The target is EspC, annotated as an excreted virulence factor, from Carbonactinospora thermoautotrophica; the sequence used may be one domain of it. Proteins of this family are exported by bacterial type VII secretion systems. Everything here, structures and outcomes alike, is computed by a structure prediction model; no assay has measured any of it.

Target sequence: MGMSAGVGDGFHVQPDGLVKVGDELSGLSDQIEKVAEQARAAAEPVAGLGRGWAAVQAFQECAEAWGQHLRGAAERARAAGDRLKLTASKYAAADDLARMTFHRVLRDLGGQARW

The site is a largely greasy surface built from several target helices. Leu28, Ile32 and Val35 line one stretch, Pro45, Val46 and Leu49 another, and Phe59, Trp66 and Phe102 add aromatic bulk. Arg76 and His69 give it a polar side, and Trp53 sits in a loop near the rim.

The starting binder is a minibinder: two long helices joined by a highly charged linker. Both helices lie against the target, helix 2 making the longer run of contacts.

Starting binder: SAEEFLEDERDEFQDMYEELDEFLDALDEEEDKDKDDDDDDPDDKDKEEKEEKKKVIKKLKKWAKKMKELFKKLIDLVDKLLELVR

The two are predicted to dock like this:
């Protein structure tokens, strides 16, 4: 068996695993958005008090900063998921071509192929 | 890399969780100040301000405890995703 084992660099990636992680990252983005909405809704009774206590103002600034952080995290999670699914598509196509080429070479060697 | 991204987000969520603990501690300290300053008949304006402060602290505590619960769930989800990537 004289086939070189190291030729298909990058072909060892499992594209369906990348799609699964990409989908789970989209799910993480959805959960982060739900947390951001729950944070905003939970802060509403405090923000509406309208008193001059400095702690209320500090809370409002903190809650807004947290909302921005969470929305940023959700955007990054969705972008990462989209990129993984695109990458999986590229690897799946390349992996199929490599398997077809490798199988054809083995068949052409005429009875020396090992399964 | 997905693993590096997930590790960074996990660290951020953990930091937010710990900041909420510190925030709750600060609220407890602020609440204890009011208990130690037992009133000798404050005027009506001071009484309203103290009651408003107690009301605000109570709502802030409820918010912070809810946020801690949500960040725990996010951290657990990220840990599951890290198992898929690793």
């Amino acid at each position: 068996m004289g086939m070189s084992a190291g030729v298909g660099d990058g072909f060892h990636v499992q594209p369906d695993g990348l799609v699964k992680v990409g989908d789970e990252l989209s799910g993480l983005s959805d959960q982060i958005e739900k947390v951001a909405e729950q944070a905003r809704a939970a802060a509403e009774p405090v923000a509406g008090l309208g008193r001059g206590w400095a702690a209320v103002q500090a809370f409002q600034e903190c809650a807004e900063a947290w909302g921005q952080h969470l929305r940023g995290a959700a955007e990054r999670a969705r972008a990462a998921g989209d990129r993984l699914k695109l990458t999986a598509s590229k690897y799946a196509a390349a992996d199929d071509l490599a398997r077809m080429t490798f199988h054809r070479v083995l068949r052409d060697l005429g009875g020396q192929a090992r399964w | 890399s997905a693993e590096e991204f997930l590790e960074d987000e996990r660290d951020e969520f953990q930091d937010m969780y710990e900041e909420l603990d510190e925030f709750l501690d600060a609220l407890d300290e602020e609440e204890d100040k009011d208990k130690d300053d037992d009133d000798d008949d404050p005027d009506d304006k001071d009484k309203e301000e103290k009651e408003e402060k107690k009301k605000v602290i109570k709502k802030l505590k409820k918010w912070a405890k809810k946020m801690k619960e949500l960040f725990k769930k996010l951290i657990d989800l990220v840990d599951k995703l890290l198992e898929l990537v690793r």

### Trial 1: F5Y and L81Q

Phe5, near the start of helix 1, rests on the target's Arg76 and Ala77. Leu81, late in helix 2, covers Glu24 and Leu28. The mutations add a hydroxyl to the first and make the second polar.

Summary for F5Y with L81Q: a predicted setback, and the incumbent stays. The model finds no trustworthy placement for the variant, so its contacts can't explain the result. A polar glutamine beside Leu28 is a plausible cost, but the two mutations aren't separated.

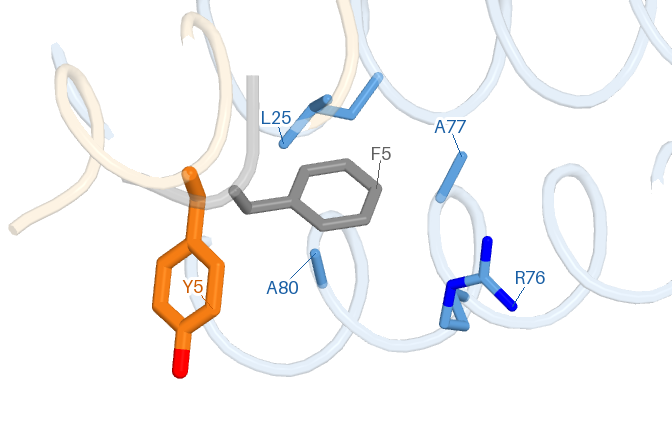
Close-up of F5Y, with the old side chain in gray, the new one in orange, and the target's Leu25, Arg76, Ala77 and Ala80 in blue. Dashes in these pictures mark polar contacts in a single prediction; some don't hold up in repeat predictions, and the text doesn't count them.

### Trial 2: I57P and L60D

Both positions are in helix 2. Ile57 leans on the target's Trp53, and Leu60 fills a greasy spot between Val46 and Phe59. One mutation brings in proline, the other a negative charge.

Under I57P and L60D, binding to the target is predicted to be worse, so the incumbent is kept. Again the model settles on no reliable pose. Proline tends to disrupt helices and aspartate is poorly matched to Val46 and Phe59; either could be responsible.

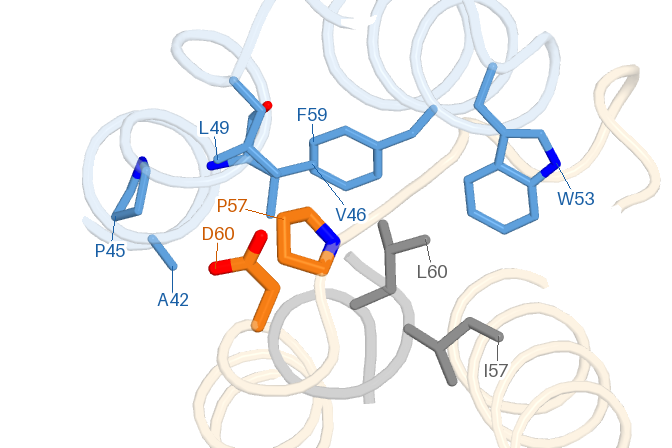
Close-up of L60D and I57P beside the target's Ala42, Pro45, Val46, Leu49, Trp53 and Phe59.

### Trial 3: K59L and L60M

The same stretch of helix 2 changes again. Lys59 lies against the target's Pro45, and Leu60 still covers Val46 and Phe59. Here a charged residue becomes greasy, and one greasy residue replaces another.

In the variant with K59L and L60M, the predicted interaction with the target is greatly strengthened, and this design becomes the incumbent. Leu59 now reaches Pro45, Val46 and Leu49, while Met60 keeps the old contacts and adds Val105. The binder also shifts a little on the target. Trading charge for a hydrophobic side chain probably suits this patch, though the pair was tested together.

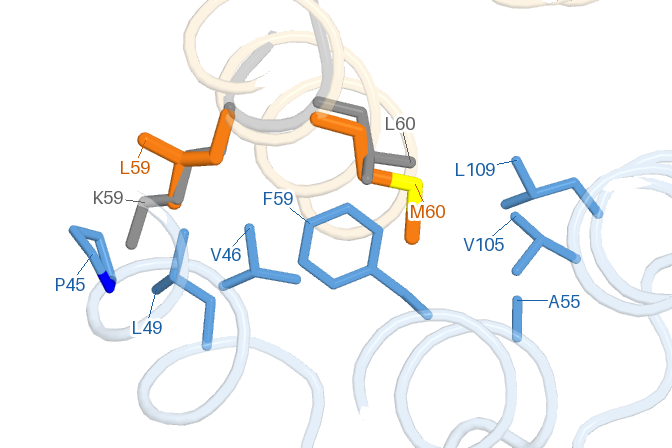
Close-up of L60M and K59L with the target's Pro45, Val46, Leu49, Ala55, Phe59, Val105 and Leu109.

### Trial 4: F23M and M67F

Phe23, in helix 1, sits among the target's Phe102, Val105 and Leu106. Met67, in helix 2, touches Ala39 and Trp66. The mutations remove an aromatic ring from one helix and add one to the other.

Introducing F23M and M67F into the binder is predicted to lower its affinity for the target by a large margin; the incumbent stands. Met23 turns to Trp66 and loses all three former partners. Phe67 meets Val35, Trp66 and Leu70, but the pose moves and Phe5 loses some of its contacts. Losing the ring at 23 may be the main cost, though M67F can't be excluded.

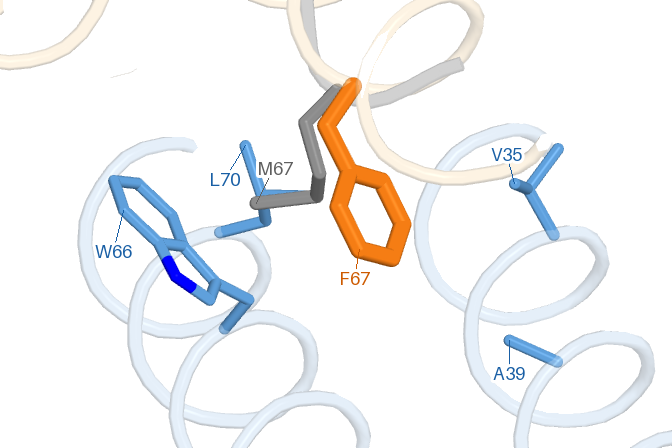
Close-up of M67F with the target's Val35, Ala39, Trp66 and Leu70.

### Trial 5: L59P and V85A

Leu59 holds its place in helix 2 against Pro45, Val46 and Leu49. Val85, near the end of that helix, covers the target's Val21. Both mutations shorten or stiffen a greasy side chain.

Scored L59P with V85A. Predicted verdict: loss, and the incumbent remains. Pro59 still meets Val46 and Leu49 but gives up Pro45, and Ala85 reaches nothing steadily. The smaller alanine likely leaves Val21 less well covered, while proline may strain the helix.

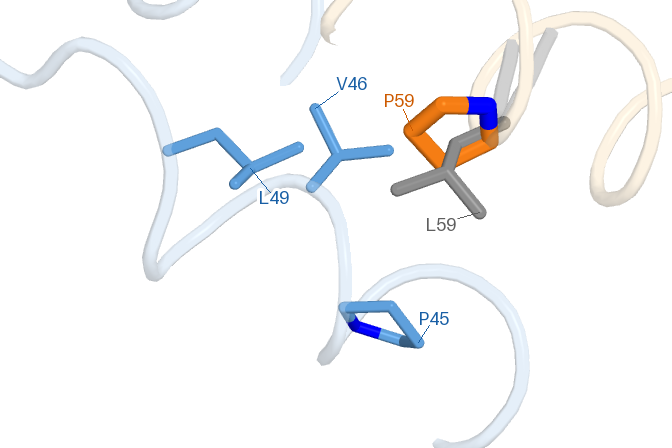
Close-up of L59P with the target's Pro45, Val46 and Leu49.

### Trial 6: E12I and L59D

Glu12, in helix 1, hydrogen-bonds to the target's His69, though it also lies near the like-charged Asp95. Leu59 is the same helix 2 anchor as before. One mutation removes a charge and the other adds one.

Summary for E12I with L59D: a large predicted setback, leaving the incumbent in place. The binder adopts a different pose, in which Ile12 only grazes Arg99 and His103 and Asp59 has no steady partner. A charge at 59 is probably a poor fit for so greasy a patch, but the loss of Glu12's hydrogen bond may matter as well.

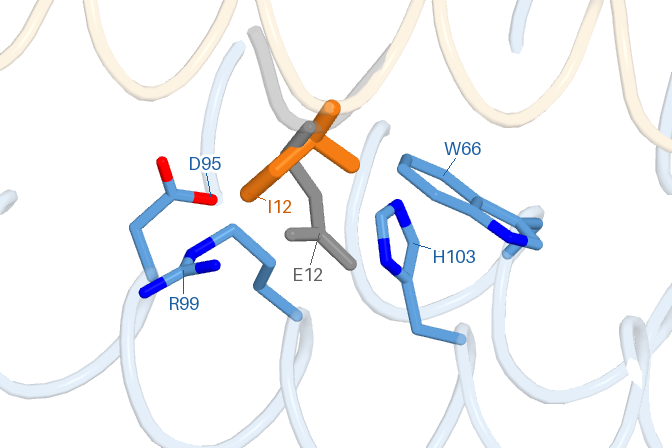
Close-up of E12I with the target's Trp66, Asp95, Arg99 and His103.

### Trial 7: F5K and K53T

Phe5 now contacts the target's Leu25, Arg76 and Ala77. Lys53, early in helix 2, lies on Trp53 and hydrogen-bonds to the backbone of Leu109. The mutations put a positive charge at 5 and a short polar side chain at 53.

Under F5K and K53T, binding to the target is predicted to be far worse, and the incumbent holds. Lys5 drifts to Gly110, Thr53 touches nothing steadily, and the pose shifts. Lysine is ill suited to a place next to Arg76, which carries the same charge, though losing Lys53 could also contribute.

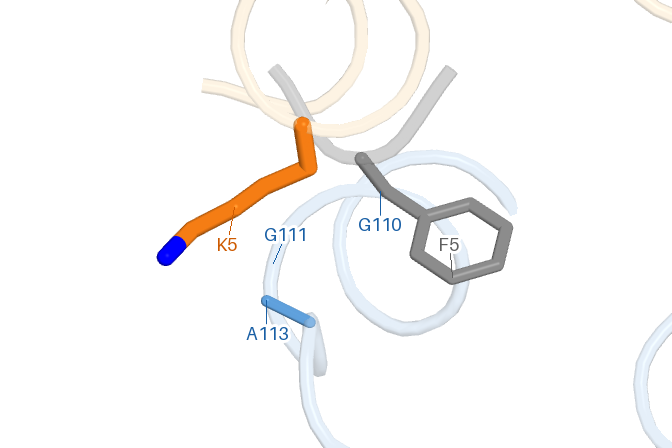
Close-up of F5K with the target's Gly110, Gly111 and Ala113.

### Trial 8: F13M and M16W

These helix 1 neighbors both face the target. Phe13 sits against Ile32 and Ala73, and Met16 against Trp66 and His69. The aromatic side chain effectively moves from 13 to 16.

In the variant with F13M and M16W, the predicted interaction with the target is much weakened, so the incumbent is retained. Met13 just brushes Ile32, and Trp16 keeps Trp66 but drops His69. Methionine may fill the space at 13 less well than phenylalanine; the bulk of tryptophan at 16 is an equally open suspect.

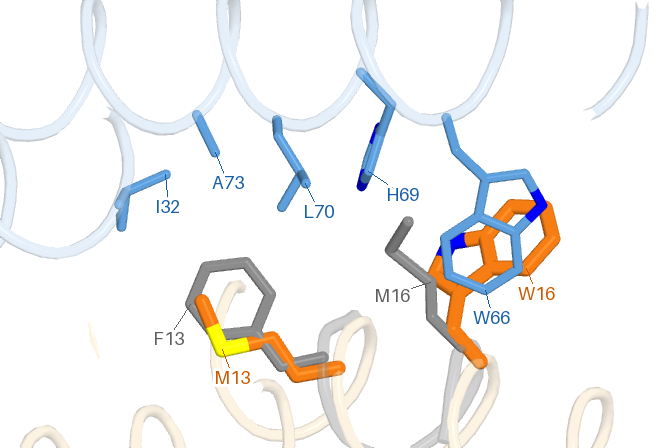
Close-up of M16W and F13M with the target's Ile32, Trp66, His69, Leu70 and Ala73.

### Trial 9: E19R and K55L

Glu19, in helix 1, lies against the target's Trp66. Lys55, in helix 2, makes only slight contact with Leu49. The first mutation reverses a charge; the second removes one.

Introducing E19R and K55L into the binder is predicted to keep its affinity for the target about the same, and the mutations aren't carried forward. Arg19 leaves Trp66 for Arg99, hydrogen-bonding to its backbone, and Leu55 covers Leu49 more fully. The new contacts may simply offset the lost one.

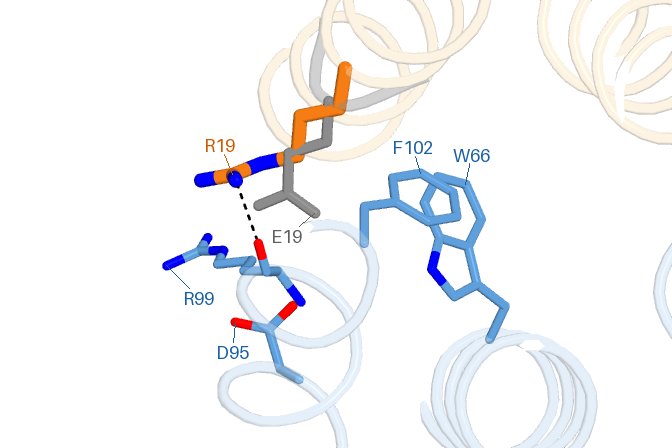
Close-up of E19R with the target's Trp66, Asp95, Arg99 and Phe102.

### Trial 10: E52K and W63Y

Glu52, early in helix 2, touches the target's Trp53. Trp63, in the middle of that helix, is buried among Ala42, Ala43, Phe59, Ala63 and Phe102. The mutations flip a charge at the rim and shrink the central aromatic.

Scored E52K with W63Y. Predicted verdict: a heavy loss, with the incumbent unchanged. Tyr63 meets Gln38, Ala39 and Ala42 but no longer Phe59 or Phe102. The pose shifts, and Phe5 loses its partners. Tyrosine is smaller and more polar than tryptophan, a likely handicap here, though E52K may share the blame.

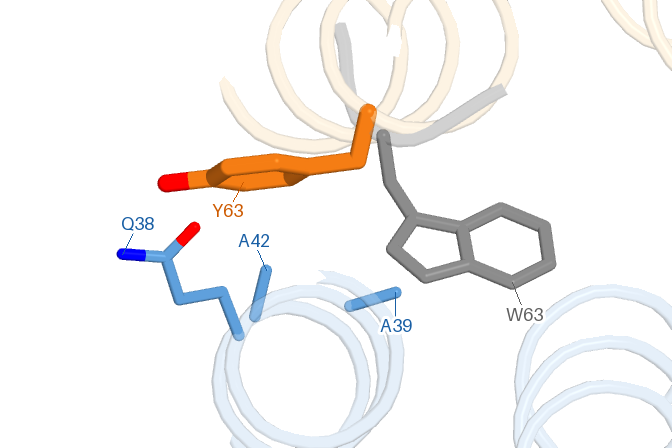
Close-up of W63Y with the target's Gln38, Ala39 and Ala42.

### Trial 11: F5R and E9Y

Phe5 again covers Leu25, Arg76 and Ala77. One turn along helix 1, Glu9 forms a salt bridge with the same Arg76. The mutations add a positive charge and take away a negative one.

Summary for F5R with E9Y: a large predicted setback, and the incumbent stays. Arg5 finds no steady partner, Tyr9 scarcely meets Ala73, and the shifted pose costs Leu59 some of its contacts. The likely reason is charge: Arg76 loses an opposite partner and gains a like one nearby.

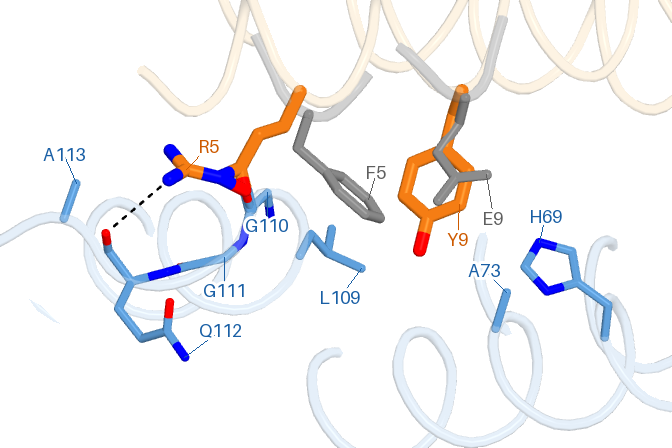
Close-up of F5R and E9Y with the target's His69, Ala73, Leu109, Gly110, Gly111, Gln112 and Ala113.

### Trial 12: F23Y and W63F

Both aromatics are back under test. Phe23 sits among Phe102, Val105 and Leu106, and Trp63 among Ala42, Ala43, Phe59, Ala63 and Phe102. Each stays aromatic, one gaining a hydroxyl and the other losing size.

Under F23Y and W63F, binding to the target is predicted to be far worse, so the incumbent is kept. Tyr23 has only a faint contact with Phe59. Phe63 keeps Ala42, Ala43 and Phe59 but loses Ala63 and Phe102. The greasy pocket around 23 probably disfavors a hydroxyl, and phenylalanine may be too small at 63; the shares are unknown.

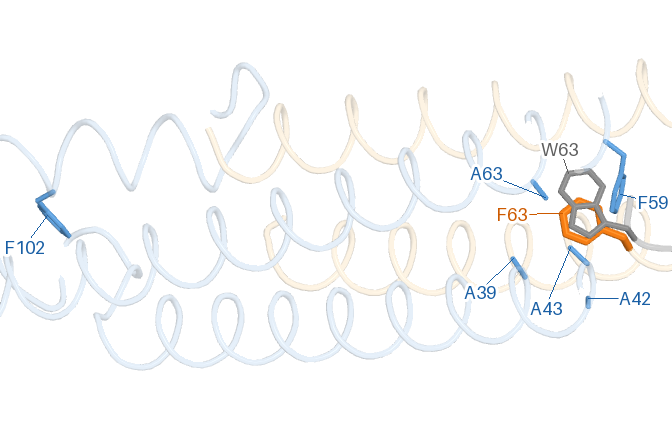
Close-up of W63F with the target's Ala39, Ala42, Ala43, Phe59, Ala63 and Phe102.

### Trial 13: D15Y and L70G

Asp15, in helix 1, has no steady contact with the target. Leu70, in helix 2, lies on Val35 and Gln38. The mutations place an aromatic at the first position and strip the side chain from the second.

In the variant with D15Y and L70G, the predicted interaction with the target is strengthened, and the design becomes the new incumbent. Tyr15 still touches nothing steadily, and Gly70 keeps only a trace of contact with Val35. Elsewhere, Glu12 gains a salt bridge with Arg76 and Trp63 reaches Ala39. The direct contacts of the two mutated residues don't explain the gain.

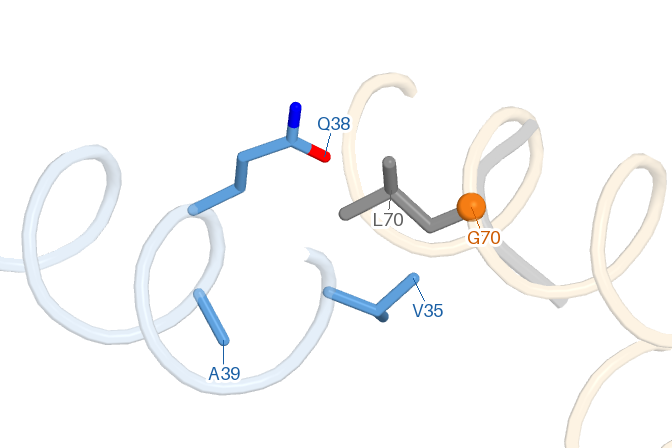
Close-up of L70G with the target's Val35, Gln38 and Ala39.

### Trial 14: S1F and V85G

Ser1, in the loop leading into helix 1, touches no target residue. Val85 covers the target's Val21 from the end of helix 2. The mutations add a ring to one end of the binder and empty a position near the other.

Introducing S1F and V85G into the binder is predicted to lower its affinity for the target, and the incumbent remains. Neither new residue makes a steady contact, and in the shifted pose Phe5 loses Leu25, Arg76 and Ala77. Glycine has no side chain to cover Val21, a probable part of the cost, but S1F may contribute.

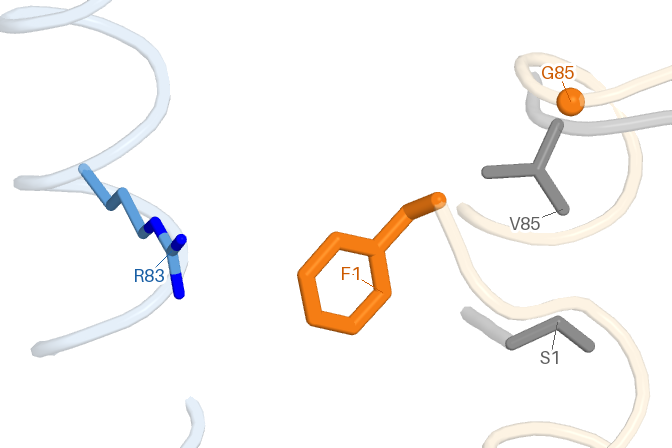
Close-up of V85G and S1F with the target's Arg83.

### Trial 15: F71M and L84E

Phe71, in helix 2, rests on the target's Trp66 and Leu70. Leu84, close to the end of the helix, touches Val21. The mutations swap a ring for a flexible chain and a greasy residue for an acid.

Scored F71M with L84E. Predicted verdict: gain, and this design takes over as the incumbent. Met71 keeps Leu70 but not Trp66, while the binder's Met16 and Met67 both pick up Leu70. Glu84 lies near the target's Glu24, a like charge that should not help. The contacts leave the source of the gain unclear.

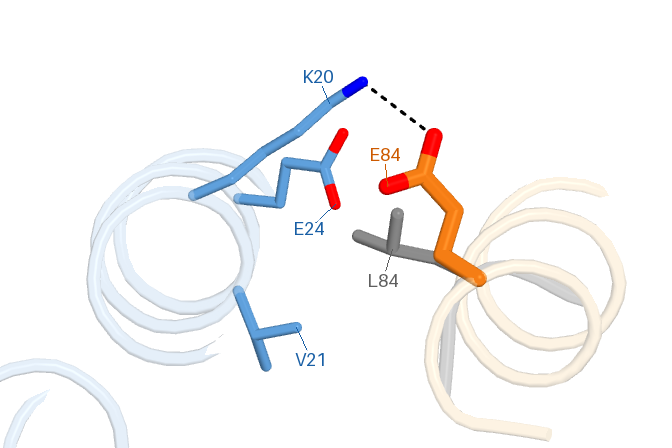
Close-up of L84E with the target's Lys20, Val21 and Glu24.

### Trial 16: L59Y and L77K

Leu59 now meets the target's Pro45 and Val46. Leu77, late in helix 2, covers Leu28 and Gln31. The mutations bring in a larger aromatic and a long charged chain.

Summary for L59Y with L77K: a neutral change by prediction, and the incumbent is not replaced. Tyr59 holds Pro45 and Val46 and adds Leu49. Lys77 keeps Leu28 and exchanges Gln31 for Gly27, perhaps because its long carbon chain can still cover a greasy neighbor. Trp63 loses a little contact nearby.

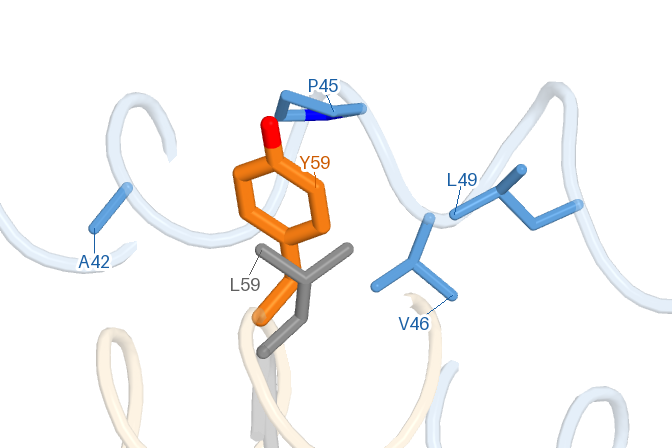
Close-up of L59Y with the target's Ala42, Pro45, Val46 and Leu49.

### Trial 17: M16I and K33H

Met16 touches Trp66, His69 and Leu70 from helix 1. Lys33, at the far end of that helix, has a marginal contact with Gly110. The mutations make one side chain more compact and replace the other's charged chain with a ring.

Under M16I and K33H, predicted binding to the target is essentially unaffected, and the incumbent stays. Ile16 retains Trp66 alone, and His33 has no steady contact. Glu12 now lies against His69, which may offset part of what position 16 gives up.

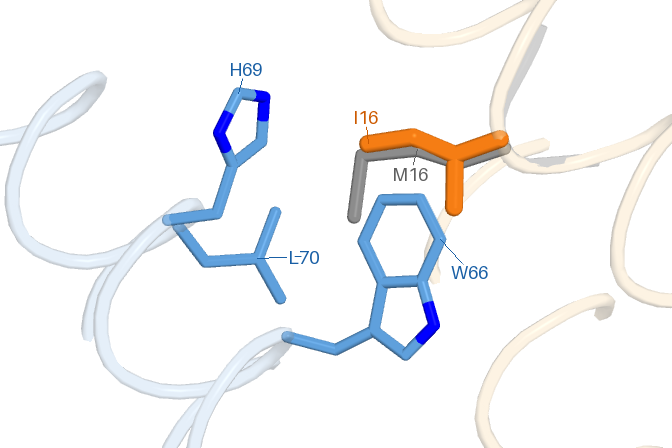
Close-up of M16I with the target's Trp66, His69 and Leu70.

### Trial 18: E30M and K33S

Glu30, near the end of helix 1, lies on the target's Leu109, and Lys33 again grazes Gly110. Both mutations remove a charge.

In the variant with E30M and K33S, the predicted interaction with the target is preserved at about the same level, so the incumbent is not replaced. Neither Met30 nor Ser33 has a steady partner. The original contacts at this end of the helix probably contribute little.

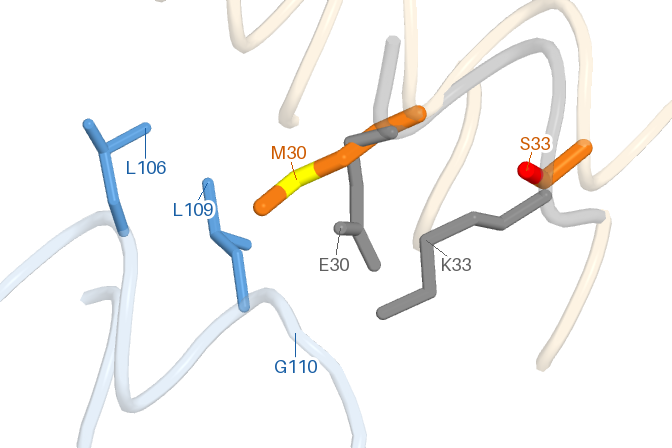
Close-up of E30M and K33S with the target's Leu106, Leu109 and Gly110.

### The design that stands

The best design is the one from trial 15. It carries K59L, L60M, D15Y, L70G, F71M and L84E, and is predicted to bind far better than the start.

Final binder: SAEEFLEDERDEFQYMYEELDEFLDALDEEEDKDKDDDDDDPDDKDKEEKEEKKKVIKLMKKWAKKMKEGMKKLIDLVDKLLEEVR

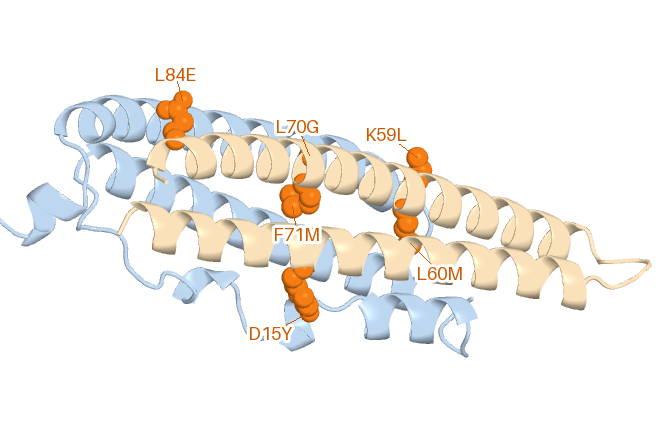
The whole final complex, target pale blue and binder pale orange, with the side chains that differ from the start as orange spheres.

### What this target wants from a binder

The predictions favor a binder that keeps large, greasy side chains at the center. Trp63 matters most visibly: it spans the target's alanines, Phe59, Trp66 and Phe102, and both smaller aromatics tried there come with large losses. Phe23 belongs among Phe59, Phe102, Val105 and Leu106, where neither methionine nor tyrosine fares well. Each of these variants carries a second mutation, so the case is strong but not isolated.

Position 59 wants a hydrophobic or aromatic side chain against Pro45 and Val46. Leucine serves well and tyrosine about equally, while proline and aspartate appear in losing pairs. Next door, methionine at 60 suits Phe59 and Val105, and aspartate is best avoided. At the end of helix 2, valine at 85 is worth keeping, since both alanine and glycine accompany losses.

On the polar side, the predictions favor Phe5 over lysine, arginine or tyrosine, with Glu9 and Glu12 kept as acids facing Arg76 and His69. Proline within helix 2 is a risk.

There is more freedom at 19, 30, 33, 55 and 77, where the changes tried are neutral, and at 16 isoleucine passes where tryptophan, paired with F13M, does not. The gains that came with D15Y, L70G, F71M and L84E are worth keeping but not worth turning into rules, because their contacts don't explain them.